The target is ADP-ribose pyrophosphatase YjhB (NUDIX family) from Pseudoteredinibacter.

Target sequence: MNFCSDCGHKLILAIPAGDLRERHICNQCSRIHYENPKLVVGVIAHWQDQVLLCRRGIEPQKGLWCLPAGFMENGESSDEGAMREAEEETRAQLEIESLYAVYNLPHINQTYMYYLAKLITPKVEAGLETLEAQLFKQHEIPWSQLAYPSIAAALQQFFIDQKRGQFPLIHETINSQANLLGNAS

Starting binder: DEDRISEKDREWMAEMLREFARLAGDAEAGGRILERFLRLAEDADDDDFLELWHFTYQALRRLQR

All structures and outcomes here are computed, and none comes from a binding experiment.

## Mutant 1: D3N+R65S

Binder loop residue Asp3 sits near the target's like-charged Glu140, while Arg65, at the tail, makes no lasting contact. Predicted binding is essentially unchanged, so the starting design remains the parent, the best design so far. Asn3 grazes target His139 and Glu140, and Ser65 stays free. Removing the repulsion apparently offers little here.

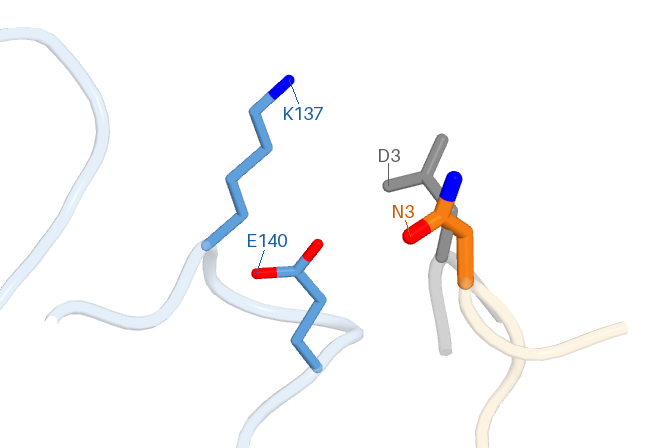
D3N near target Lys137 and Glu140, with the old side chain gray, the new one orange and target residues blue. Throughout, dashed lines are the polar contacts of just the one model drawn; the discussion ignores those that don't recur across predictions.

## Mutant 2: M13F

Met13, in the binder's first helix, rests against target Trp143. The swap weakens predicted binding and is dropped. The mutant cannot be placed reliably, though a rigid ring may fit these surroundings less easily than flexible methionine.

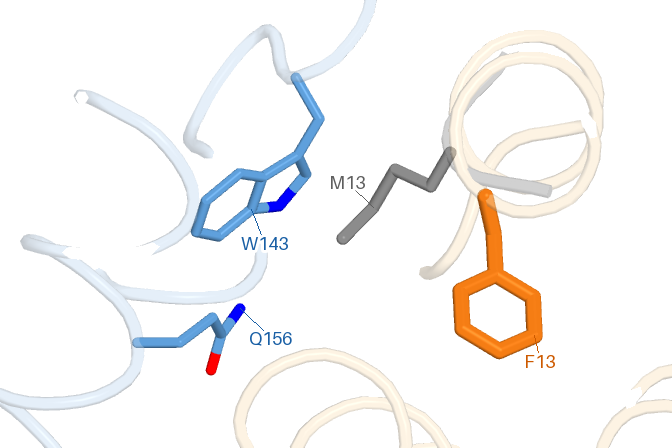
M13F overlaid on the parent's pose, with target Trp143 and Gln156.

## Mutant 3: R61L

In the binder's third helix, Arg61 hydrogen-bonds to the target's Thr173 backbone and leans on Ile174. Predicted binding is stronger, and this becomes the parent. Leu61 lies against target Glu172 and Ile174, while binder Gln64 picks up backbone hydrogen bonds to Thr173 and Asn175. Leucine probably covers this strand's nonpolar surface well, leaving the polar work to a neighbor.

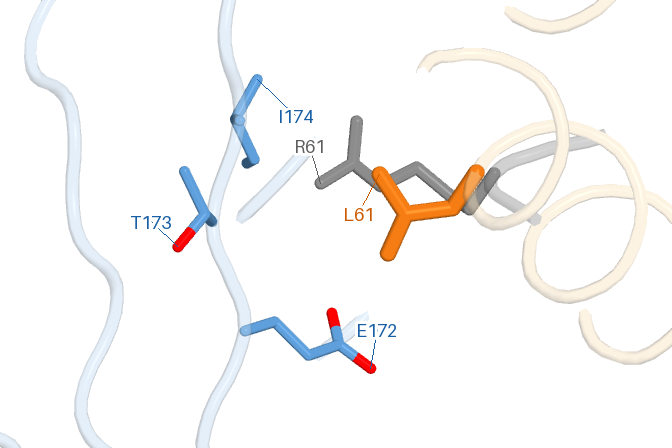
R61L with target Glu172, Thr173 and Ile174.

## Mutant 4: R4F+K8Q+E19Y

Binder loop residue Arg4 skims target His139, and first-helix Lys8 and Glu19 skim Ser144 and Ala178, respectively. The combination gives weaker predicted binding and is discarded. With no dependable model of the complex, the loss cannot be traced to any one swap.

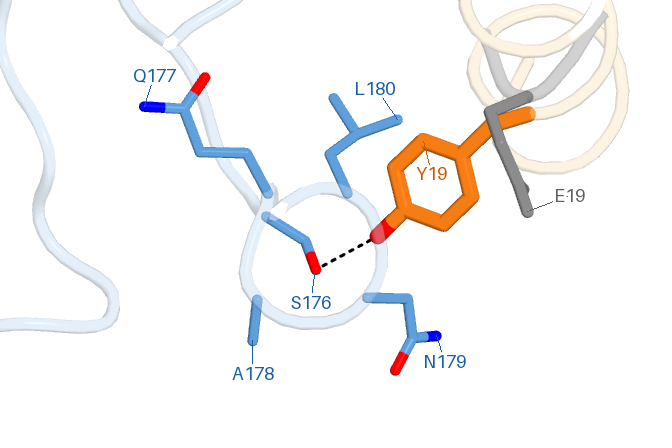
E19Y beside the target stretch from Ser176 to Leu180.

## Mutant 5: W12H

Trp12, in the binder's first helix, lies across target Ser144 and Leu180. Binding is predicted to be weaker, so tryptophan stays. The mutant's placement is uncertain, but a smaller, more polar ring would plausibly bury less of these target loops.

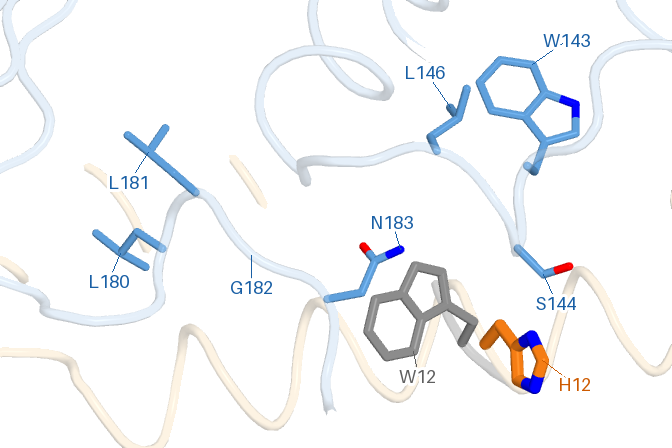
W12H with target residues including Trp143, Ser144, Leu146 and Leu180.

## Mutant 6: E2P+F20M

Binder loop residue Glu2 has a glancing contact with target Glu140, and first-helix Phe20 sits against Ala178. Together the swaps strengthen predicted binding, and both carry forward. Pro2 settles onto Glu140, whereas Met20 only brushes Ala178. Proline removes a negative charge beside an acid and may stiffen the loop, but either swap could be responsible.

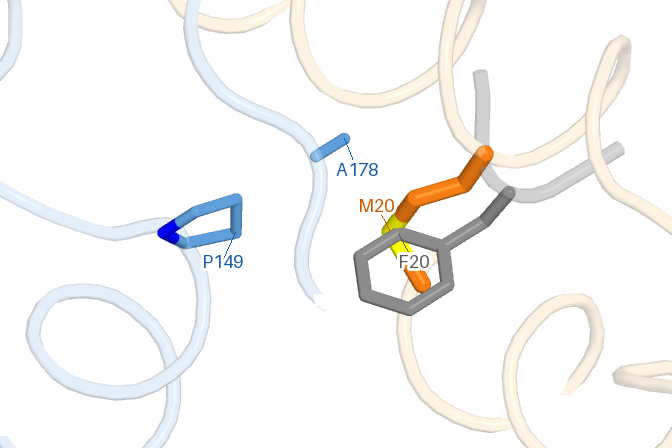
F20M with target Pro149 and Ala178.

## Mutant 7: R4W

Binder loop residue Arg4 makes only light contact with target His139. Predicted binding comes out weaker, and the parent stands. Trp4 covers target Gln138 and His139, but His139 loses its hydrogen bonds to binder Asp47 and the Asp3 backbone. The ring seems to gain surface at the expense of polar contacts.

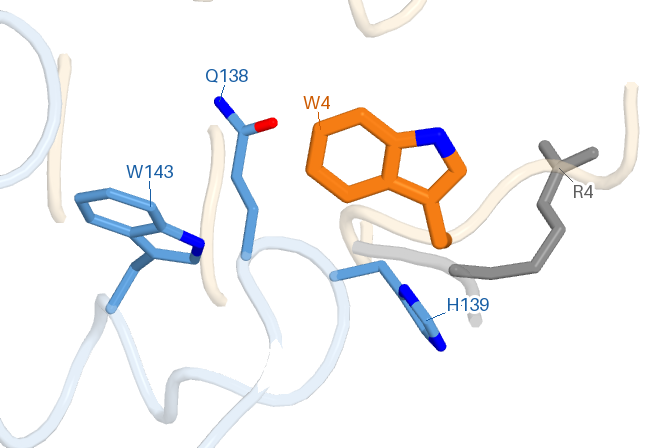
R4W with target Gln138, His139 and Trp143.

## Mutant 8: D9M

Asp9, in the binder's first helix, touches target Trp143 and hydrogen-bonds to both the backbone and side chain of Ser144. Predicted binding is much weaker, so aspartate stays. No reliable arrangement emerges. Methionine cannot reproduce the carboxylate's hydrogen bonds, which likely anchor this helix.

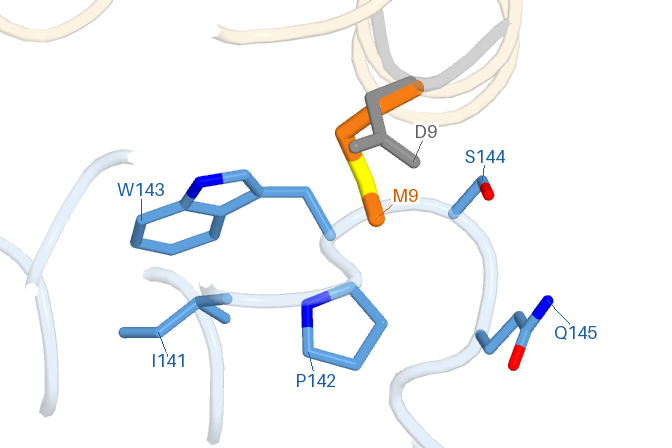
D9M overlaid on the parent's pose, with target Ile141 through Gln145.

## Mutant 9: L50F+H54R

On the binder's third helix, Leu50 meets target Gln138 and Trp143. His54 lies along Gln156, Gln157 and Ile160, hydrogen-bonding to Gln157. The pair yields weaker predicted binding and is set aside. Phe50 additionally reaches Gln156, while Arg54 leaves it but keeps the Gln157 bond. Binder Asp47 loses its bond to target His139, perhaps because the larger side chains shift the helix.

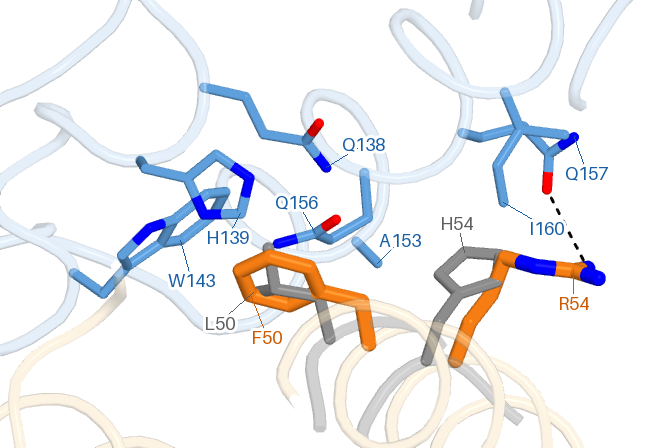
L50F+H54R with target residues including Gln138, Trp143, Gln156, Gln157 and Ile160.

## Mutant 10: L50A

Binder Leu50, which contacts target Gln138 and Trp143 from the third helix, is shortened to alanine. This leaves predicted binding far weaker, and leucine is retained. The complex is too uncertain to read, but a methyl group probably leaves a gap beside Trp143.

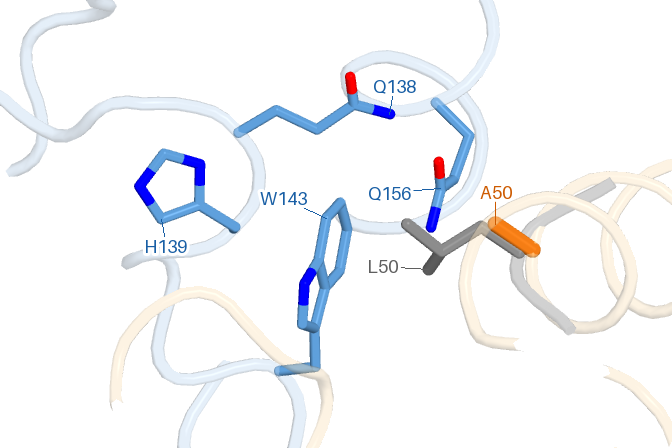
L50A with target Gln138, His139, Trp143 and Gln156.

## Mutant 11: D3Y+W12F

Binder loop residue Asp3 makes a backbone hydrogen bond to target His139 and sits near Glu140. First-helix Trp12 rests on Ser144. Predicted binding weakens sharply, and neither swap is kept. Tyr3 lies against Glu140 without the His139 bond, Phe12 still meets Ser144, and binder Asp9 loses touch with Trp143. As with W12H, a smaller ring may be inadequate, although Tyr3 could share the blame.

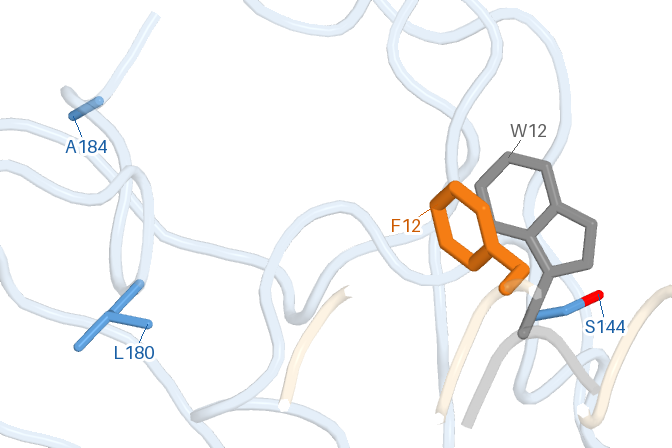
W12F with target Ser144, Leu180 and Ala184.

## Mutant 12: D3E+M13F

Binder Asp3 bonds through its backbone to target His139, close to Glu140, and first-helix Met13 contacts Trp143. The result is stronger predicted binding and a new parent. Glu3 keeps the bond and adds a salt bridge to target Lys137, probably through its longer reach. Phe13 sits against Trp143, and binder Trp12 gains target Leu146 and Ala152. M13F alone was unfavorable in the starting design, so its effect may depend on the other swaps present.

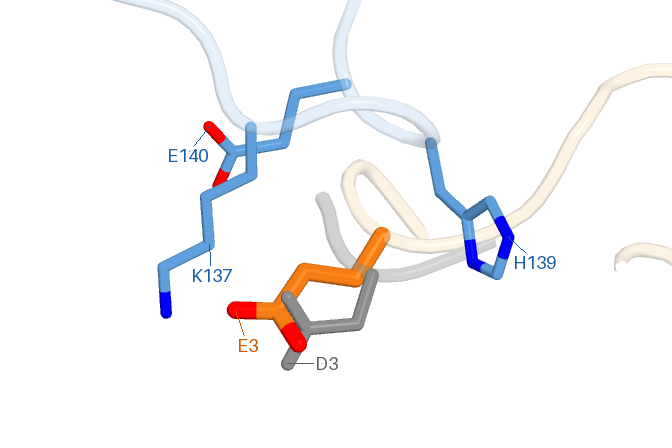
D3E with target Lys137, His139 and Glu140.

## Mutant 13: R4W

In the current parent, binder loop residue Arg4 still just grazes target His139. With tryptophan, predicted binding is much weaker, and the swap is rejected. Trp4 again covers target Gln138 and His139, while binder Glu3 loses its Lys137 salt bridge and His139 backbone bond. The cost may be larger because the loop now has more to lose.

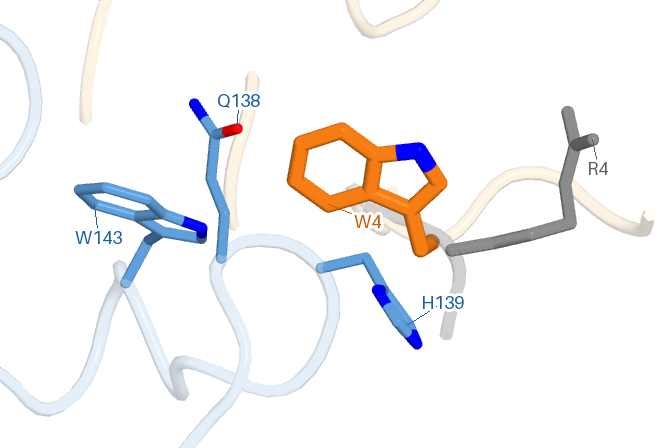
R4W with target Gln138, His139 and Trp143.

## Mutant 14: L23E+H54L+Q58R

Leu23, in the binder's first helix, brushes target Ser176. On the third helix, His54 contacts Gln156, Gln157 and Ile160, with a hydrogen bond to Gln157, and Gln58 hydrogen-bonds to Glu172. Predicted binding grows stronger, and all three swaps join the parent.

Glu23 hydrogen-bonds to target Ser176 and the backbone of Gln177 and Ala178. Leu54 fits against Ala153, Gln156 and Gln157, while Arg58 takes over the Gln157 bond and forms a salt bridge with Glu172. These matches appear to outweigh the loss of binder Glu3's bonds to Lys137 and His139, though no single swap can be credited.

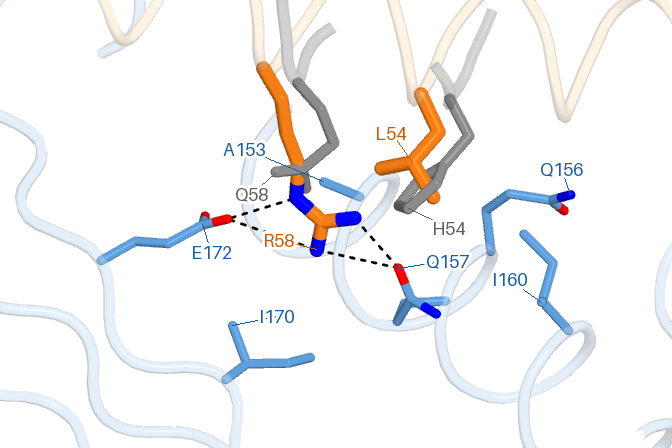
H54L+Q58R with target residues including Ala153, Gln156, Gln157 and Glu172.

## Mutant 15: M16S

Met16, in the binder's first helix, leans on target Pro149. The swap makes predicted binding stronger and is carried forward. Ser16 still touches Pro149, while binder Glu19 and Gln64 lose contacts elsewhere. A smaller side chain might ease crowding, but the contacts do not explain the gain.

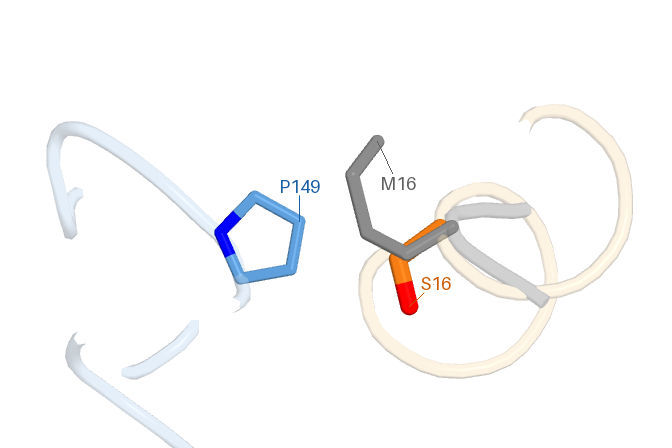
M16S with target Pro149.

## Mutant 16: E3S+R4W

In the binder's loop, Glu3 sits near the like charge of target Glu140, and Arg4 skims His139. Predicted binding holds about level, so the parent is kept. Ser3 makes no lasting contact. Trp4 covers target Gln138 and His139, but binder Ile5, Asp46 and Asp47 all lose hold of His139. Tryptophan may be tolerated because Glu3's bonds are already gone, or because serine compensates.

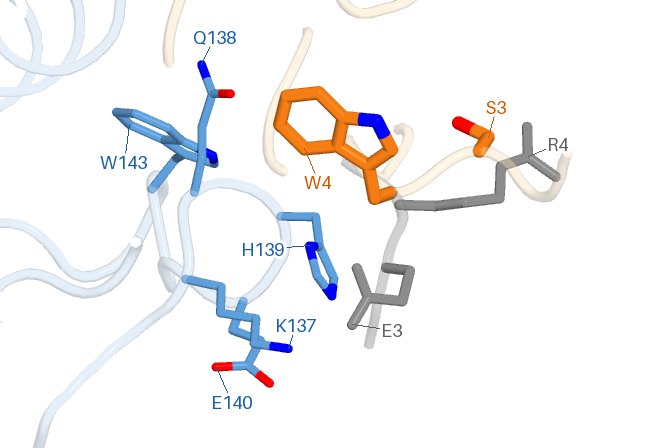
E3S+R4W with target Lys137 through Glu140 and Trp143.

## Mutant 17: R58Y+L61V

On the binder's third helix, Arg58 hydrogen-bonds to target Gln157 and pairs with Glu172, while Leu61 lies against Glu172 and Ile174. Weaker predicted binding follows, and both swaps are dropped. Tyr58 hydrogen-bonds to target Tyr103 and touches Glu172, but cannot form the salt bridge. The shorter Val61 misses Ile174 and only grazes Glu172, Thr173 and Asn179. Either loss could account for the decline.

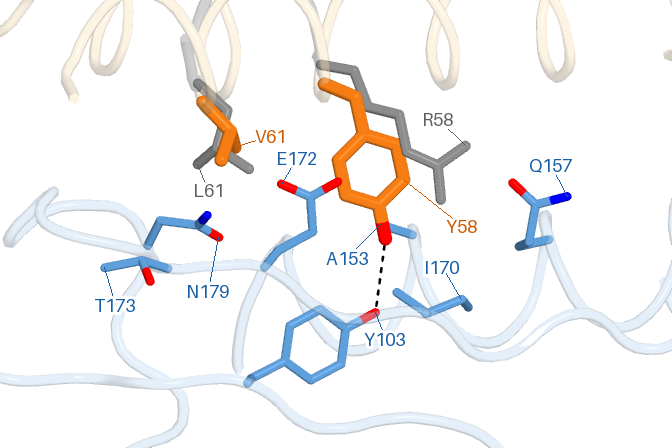
R58Y+L61V with target residues including Tyr103, Gln157, Glu172 and Thr173.

## What the predictions favor

The best design is mutant 15, carrying E2P+D3E+M13F+M16S+F20M+L23E+H54L+Q58R+R61L. Its interface is modelled with confidence, and its predicted binding is far stronger than that of the starting design.

Final binder: DPERISEKDREWFAESLREMAREAGDAEAGGRILERFLRLAEDADDDDFLELWLFTYRALLRLQR

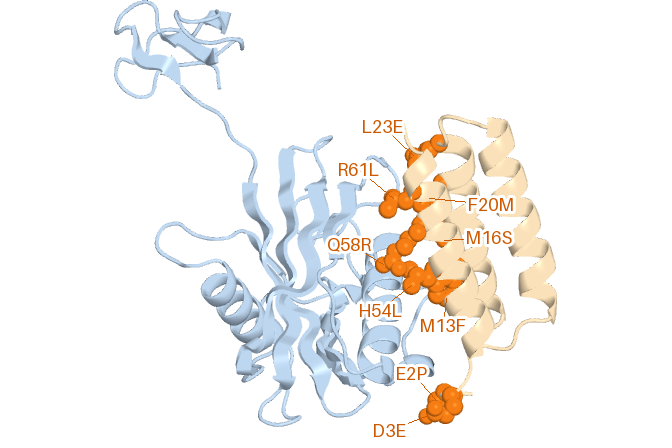
The final complex, with the target pale blue, the binder pale orange and side chains that differ from the start as orange spheres.

The predictions favor nonpolar cover for the target surface around Trp143, Pro149, Ala152 and Ala153. Binder Trp12, Phe13, Leu50, Trp53, Leu54 and Tyr57 supply it, although positions 53 and 57 are never varied. Serine does better than methionine at binder position 16, and leucine at 61 suits target Ile174.

Around this patch, they favor matched polar groups: binder Asp9 for target Ser144, Asp47 for His139, Glu23 for Ser176, and Arg58 for Gln157 and Glu172. The evidence is clearest for Asp9, since Asp47 is never swapped and the others arrive together.

They argue against removing the carboxylate at binder position 9, shrinking 12 or 50, or combining Tyr58 with Val61. An aromatic ring at position 4 is also best avoided, as it brings no predicted gain and tends to displace other contacts with target His139.